Side-chain swaps in a minibinder against a Vibrio HEAT repeat protein

The target is a HEAT repeat domain-containing protein from Vibrio, or possibly one domain of it: MELKTELEQWDGKNTDAITLIYQEHHFEPYFIAQIIELSEEESYCSGATWLLKHHFEAEEQLTDSEIDAVYGKLNDIENWEAKLHLLQAIPYMPISENNKPLVETFVRACLGDRNKFLRAWAYNALFVLSQQYPEYLGDVKRLFKIALRKEAPSIKARIKNILVQNKLENQTP

The starting binder is: MSRARRGKPTPEAVRRMRELLERAQRGDRAAARELRRRAVEYMGDEEFEEYVRKSSKDPLEEMLQMFEEMAAE

The two are predicted to dock like this:
Amino acid sequence: MELKTELEQWDGKNTDAITLIYQEHHFEPYFIAQIIELSEEESYCSGATWLLKHHFEAEEQLTDSEIDAVYGKLNDIENWEAKLHLLQAIPYMPISENNKPLVETFVRACLGDRNKFLRAWAYNALFVLSQQYPEYLGDVKRLFKIALRKEAPSIKARIKNILVQNKLENQTP
Amino acid sequence: MSRARRGKPTPEAVRRMRELLERAQRGDRAAARELRRRAVEYMGDEEFEEYVRKSSKDPLEEMLQMFEEMAAE
Repeated sequence: MELKTELEQWDGKNTDAITLIYQEHHFEPYFIAQIIELSEEESYCSGATWLLKHHFEAEEQLTDSEIDAVYGKLNDIENWEAKLHLLQAIPYMPISENNKPLVETFVRACLGDRNKFLRAWAYNALFVLSQQYPEYLGDVKRLFKIALRKEAPSIKARIKNILVQNKLENQTP
Repeated sequence: MSRARRGKPTPEAVRRMRELLERAQRGDRAAARELRRRAVEYMGDEEFEEYVRKSSKDPLEEMLQMFEEMAAE
């Protein structure tokens, strides 16, 4: 069955089902091009971006041109679940100088979202941006300090995990 | 059993849930079922499933870290 048809039939929730869709299609020659294209369509964008995120979690990679295509669409995405999956994908995609302002704009918008899942992963993505571009480190430190006082427990936990995993690795011999 | 959240876990409750996670990671299926049951008591079924869907690689570890944060507040 074609990928588009299977994403149409997916209920948006069953992760076993969409994992099976990934397993059946990720070998296809145009798989990445298809999911990047489908990420622009409201009916498919949540599933398509889930497949993209899962591709990285399965230890696969994208080419530089494919990464540019993803980042080029970033600020056109309105669906909140698609935004979440893209935030989760950012750690796997190097951020070029040309893409830096696009990623910054997207991440800062998600930091202000009322949805706590978006905010949690936006803090993570801002940290990732700061590891490649140190001019963001001051913002990360300030925003993390505020968030550790005022954010939801799940977000505080994520921030503490970021600090432990990266601060200990960066500072401990 | 109730699906409504019943407040934050105590530090002792979280420590026990972490012990269950460690046993579940070693293949103890009874520990895995008990951990889920305890987590659902604090979050409710719907929030638990949503958290699992929206987590990245290790949803139970992430969930335990959230509970640890709640217990420290």

All structures and binding effects here are predicted rather than measured, and may be mistaken.

Here's what p.Glu50Arg is predicted to do to the starting binder, our initial parent sequence: it lowers affinity sharply. Binder Glu50, in helix 3, rests against target Phe117, while the mutant has no reliable placement on the target. The swap lengthens the side chain and reverses its charge, and either could be responsible.

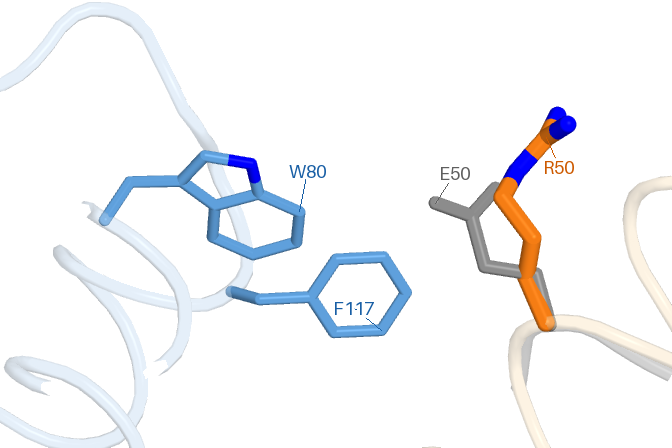
The p.Glu50Arg mutant is overlaid on the parent's pose, with the old side chain gray, the new one orange, and target Trp80 and Phe117 blue. These views use one predicted model apiece and draw its polar contacts as dashes; some don't hold up in repeat predictions, and the text doesn't count them.

In simulations of the complex, the p.Glu50Asp mutant is predicted to bind less favorably than the parent sequence. Its pose is also uncertain. Aspartate keeps the negative charge but is one carbon shorter, so charge alone seems insufficient, and reaching target Phe117 may matter.

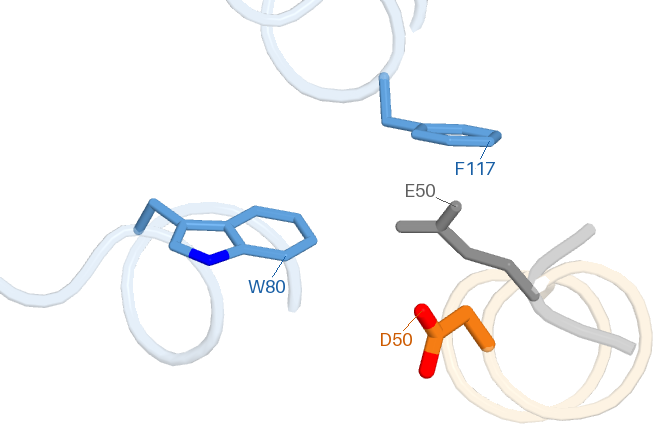
The p.Glu50Asp swap is shown with target Trp80 and Phe117.

With p.Tyr51Phe, p.Gln65Phe and p.Met66His together, predicted binding worsens. In the parent, Tyr51 lies against target Phe117, while in helix 4 Gln65 grazes target Ala157 and Asn161, and Met66 meets target Pro153 and Ser154. The swaps remove a hydroxyl and replace two flexible chains with rings. No dependable pose emerges, and no single swap can be blamed.

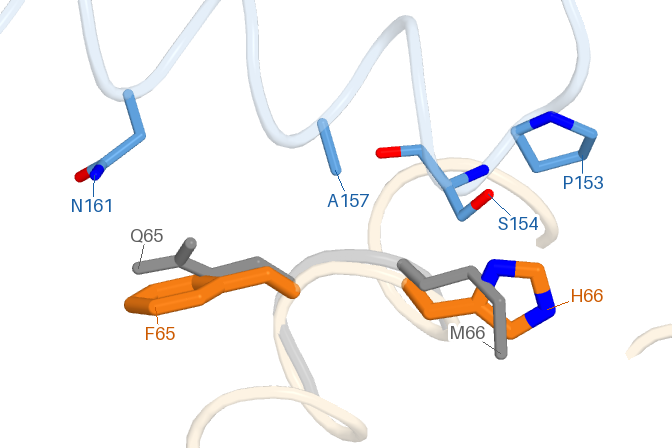
The p.Gln65Phe and p.Met66His swaps are overlaid on the parent's pose beside target Pro153, Ser154, Ala157 and Asn161.

The p.Lys57Arg mutant, modelled with the target, is seemingly a weaker binder. Lys57, in the binder loop between helices 3 and 4, leans on target Glu57. Arginine preserves the charge, so its broader tip may fit less well, though the pose is too uncertain to tell.

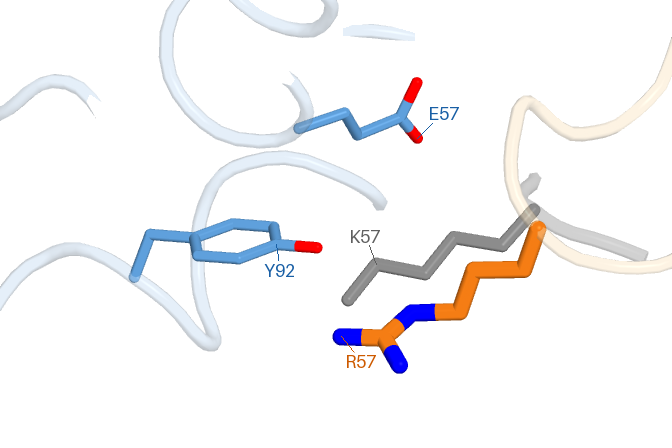
The p.Lys57Arg swap is overlaid on the parent's pose beside target Glu57 and Tyr92.

Here's what p.Met66Ser does in the predictions: it leaves affinity about unchanged. Serine loses methionine's contact with target Pro153 but still touches target Ser154 and hydrogen-bonds to its backbone. Binder Gln65 also gains a hydrogen bond to target Asn161. These polar contacts may offset the lost packing, but the swap is not carried forward.

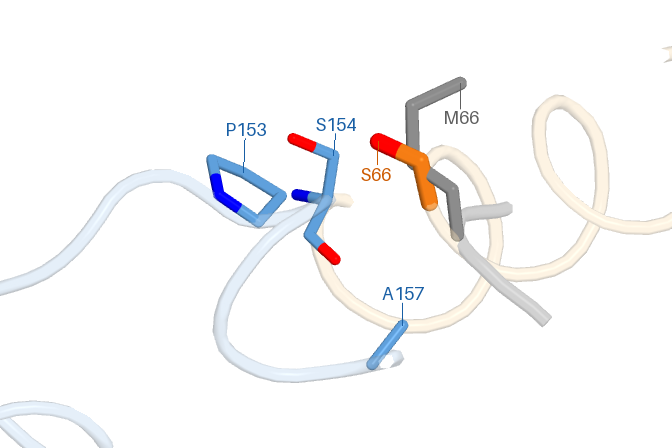
The p.Met66Ser swap appears with target Pro153, Ser154 and Ala157.

In simulations, the p.Glu69Ser mutant has less favorable computed binding than the parent sequence. Binder Glu69, in helix 4, lies against target Pro153, Lys156 and Lys160, forming a salt bridge with the last. Short, neutral serine cannot make that bridge, which may explain the loss, although its own contacts are unresolved.

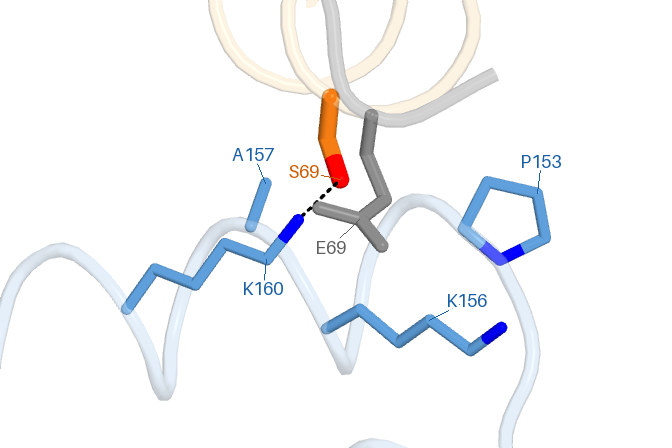
The p.Glu69Ser swap appears with target Pro153, Lys156, Ala157 and Lys160.

With p.Glu62Val, p.Gln65Met and p.Met66Val, computed binding worsens greatly, leaving no trustworthy pose. Binder Glu62 forms a salt bridge with target Arg158, which valine cannot replace. The other swaps alter residues facing target Pro153, Ser154, Ala157 and Asn161, and valine generally suits helices poorly. These effects cannot be separated here.

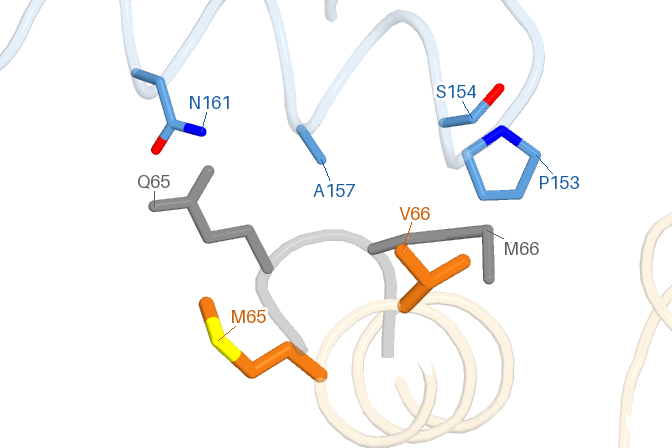
The p.Met66Val and p.Gln65Met swaps appear with target Pro153, Ser154, Ala157 and Asn161.

The modelled p.Glu69His mutant appears to be a weaker binder. Its placement is unsure, but histidine, larger than serine and mostly neutral, suggests that bulk does not substitute for an acid facing target Lys160.

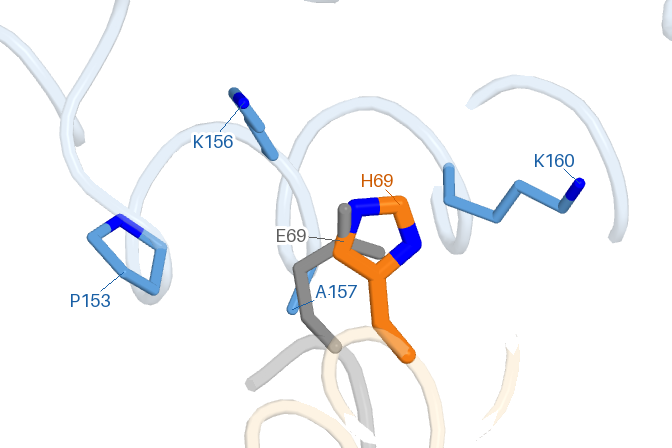
The p.Glu69His swap is drawn with target Pro153, Lys156, Ala157 and Lys160.

Here's what p.Glu69Asp is expected to do: it lowers affinity steeply. Despite keeping the charge, the mutant has no convincing pose. Glutamate's extra carbon probably helps it span target Pro153 and Lys156 and reach Lys160. The contacts do not explain why aspartate fares worse than serine.

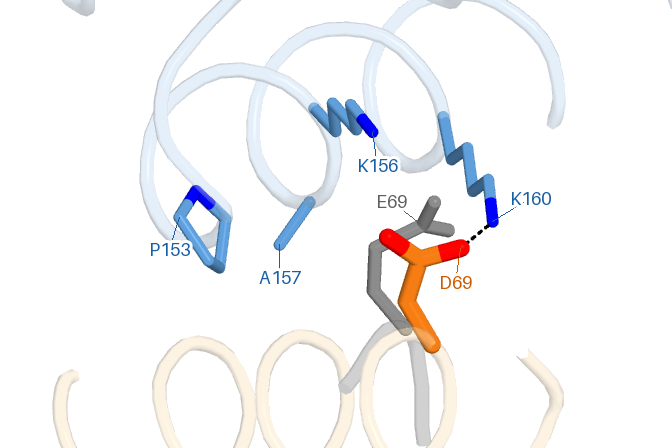
The p.Glu69Asp swap is drawn with target Pro153, Lys156, Ala157 and Lys160.

The mutant combining p.Lys54His, p.Phe67Leu and p.Met70Glu is predicted in simulations to bind more favorably and becomes the parent sequence. In helix 3, His54 keeps lysine's packing against target Trp80, Leu84 and Phe117 and its backbone hydrogen bond to target Gln88, but loses the salt bridge to target Glu81. Binder position 67 has no lasting target contact before or after, and Glu70 touches target Pro153 as methionine does. A ring may suit the aromatic patch, or an added acid the positive surface facing helix 4, but no swap earns individual credit.

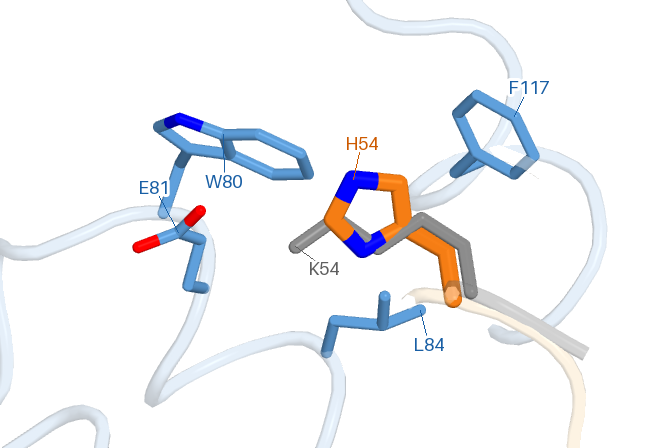
The p.Lys54His swap appears with target Trp80, Glu81, Leu84 and Phe117.

With p.Glu69Asp on this new parent, predicted binding again worsens greatly, and the pose is unreliable. The parent's Glu69 still touches target Pro153 and Lys156 and pairs with target Lys160, so the apparent need for length persists.

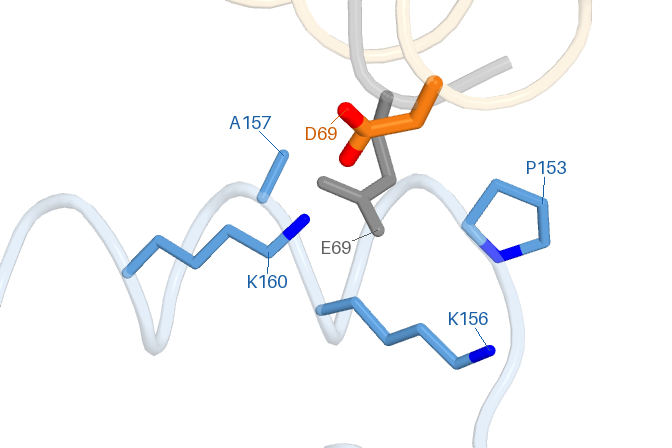
The p.Glu69Asp swap is shown with target Pro153, Lys156, Ala157 and Lys160.

The mutant carrying p.Ser55Asn, p.Glu62Trp and p.Glu69Trp is modelled as a far weaker binder, with no clear placement. Binder Ser55 only brushes target Lys53 and Gln88, whereas the two glutamates pair with target Arg158 and Lys160. Trading both acids for bulky neutral rings is a plausible cause.

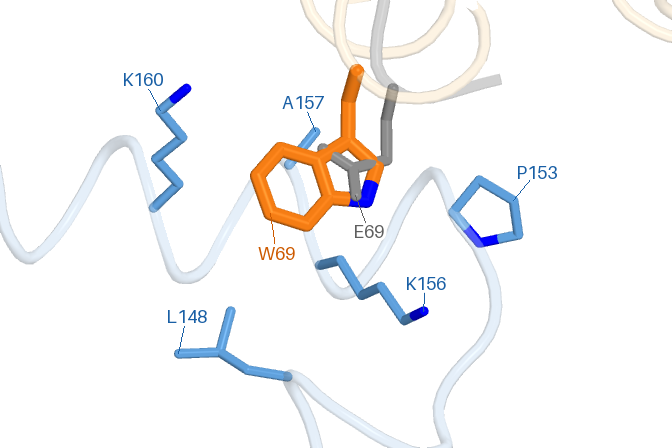
The p.Glu69Trp swap appears with target Leu148, Pro153, Lys156, Ala157 and Lys160.

Here's what p.Arg53Val, p.Ser56Lys and p.Gln65Thr do together: they cut predicted affinity severely. In the parent, Arg53 rests on target Lys13, Ser56 sits against target Trp121, and Gln65 skims target Ala157 and Asn161. Valine may lack reach and lysine may crowd the tryptophan, but without a credible pose both remain guesses.

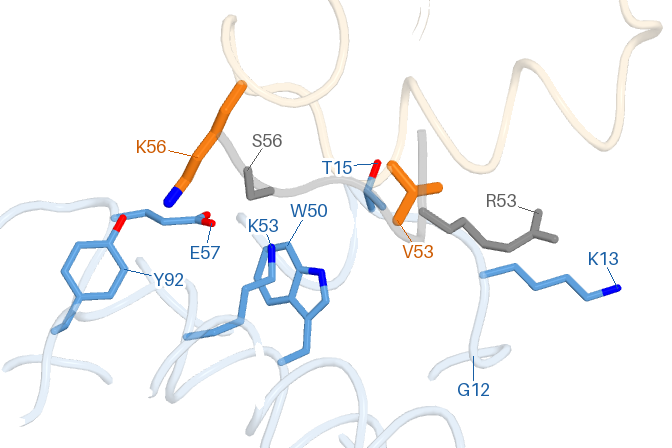
The p.Ser56Lys and p.Arg53Val swaps are overlaid on the parent's pose beside target Gly12, Lys13, Thr15, Trp50, Lys53, Glu57 and Tyr92.

In simulations, the p.Glu62Ala mutant is predicted to bind far less favorably than the parent sequence and cannot be placed reliably. This isolates a position previously changed only in combinations. Alanine suits helices well, so losing the salt bridge to target Arg158 is the likeliest explanation.

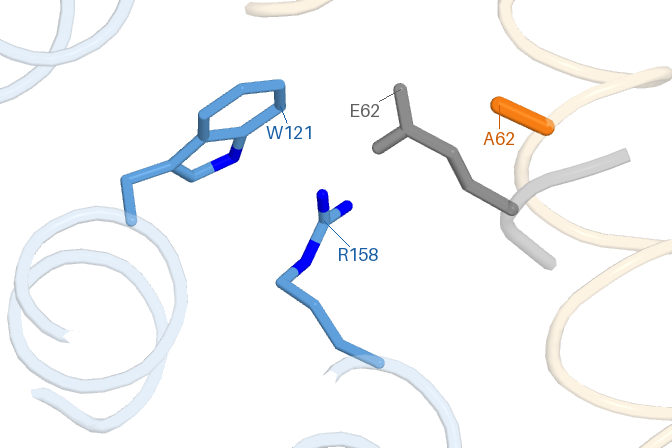
The p.Glu62Ala swap appears with target Trp121 and Arg158.

With p.Glu50Phe, p.Val52Arg and p.His54Met, expected binding worsens greatly. Binder Glu50 and His54 both meet target Phe117, while Val52 only grazes target Thr15. Changing both partners of that ring may spoil the packing, but the new contacts are uncertain and the added arginine could also contribute.

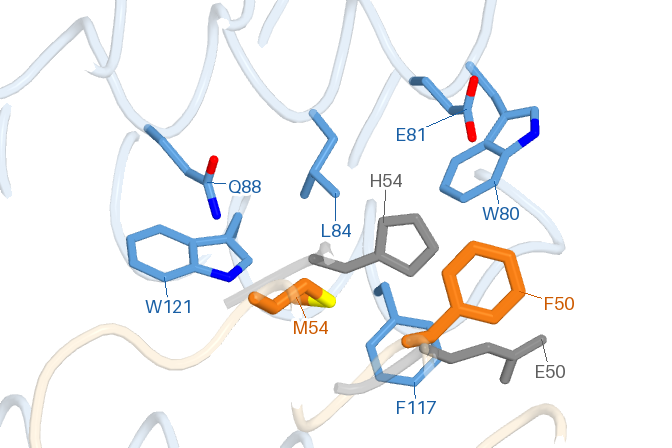
The p.His54Met and p.Glu50Phe swaps appear with target Trp80, Glu81, Leu84, Gln88, Phe117 and Trp121.

The p.His54Tyr mutant, modelled in the complex, is seemingly a much stronger binder and becomes the parent sequence. Tyrosine retains the contacts with target Trp80, Leu84 and Phe117 and the backbone hydrogen bond to target Gln88. It also packs against target Glu81 and hydrogen-bonds to it. A larger ring tipped with a hydroxyl probably suits this hydrophobic patch with an acid at its edge.

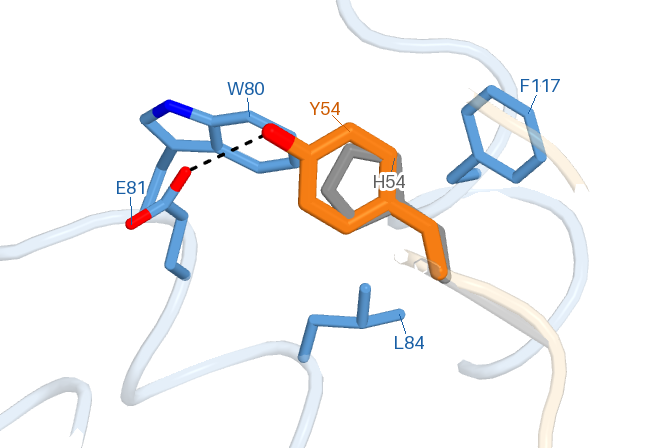
The p.His54Tyr swap appears with target Trp80, Glu81, Leu84 and Phe117.

Here's what p.Arg38Met is predicted to do: it raises affinity, and the swap is kept. Neither side chain at this position in binder helix 2 touches the target consistently, so the contacts do not explain the gain.

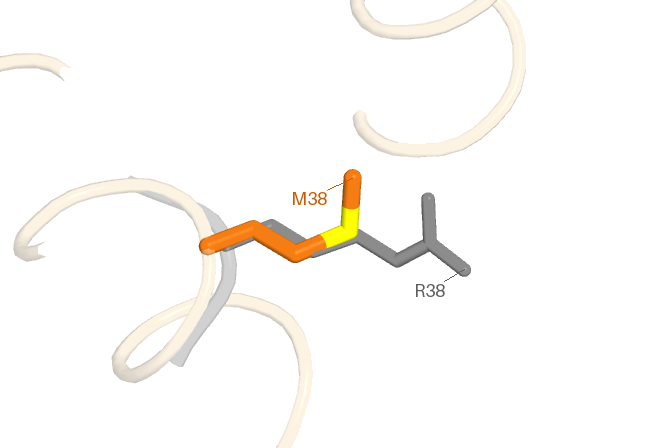
The p.Arg38Met swap is shown with no target residue close enough to draw.

The best design overall carries p.Arg38Met, p.Lys54Tyr, p.Phe67Leu and p.Met70Glu. It is predicted to bind far more favorably than the start, through a confidently modelled interface.

Its sequence is: MSRARRGKPTPEAVRRMRELLERAQRGDRAAARELRRMAVEYMGDEEFEEYVRYSSKDPLEEMLQMLEEEAAE

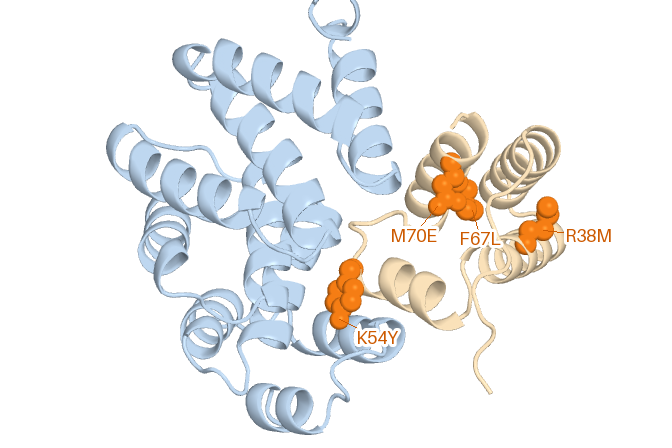
The final complex shows the target in pale blue and the binder in pale orange, with side chains that differ from the start as orange spheres.

Against this target, the predictions favor a binder that engages two patches. The first is the hydrophobic surface of target Trp80, Leu84 and Phe117. Here tyrosine is the best residue tried at binder position 54, supplying both a ring and a hydrogen bond to target Glu81. Binder Glu50 and Tyr51 also meet Phe117, and position 50 prefers glutamate to aspartate or arginine. In the final model, binder Arg53 pairs with target Glu81 and hydrogen-bonds to target Ser46, His85 and the Gly12 backbone, while binder Ser56 hydrogen-bonds to target Glu57. Neither binder position is tested alone.

The second patch is positively charged and favors glutamates at binder positions 62 and 69, facing target Arg158 and Lys160. Binder Glu47 and Glu73 add untested salt bridges to target Lys116 and Lys156, respectively, and binder position 66 accepts either methionine or serine. The predictions argue against removing the acid at 62 or 69, and against assuming that a swap is safe because it preserves charge: aspartate at 50 or 69 and arginine at 57 all weaken computed binding.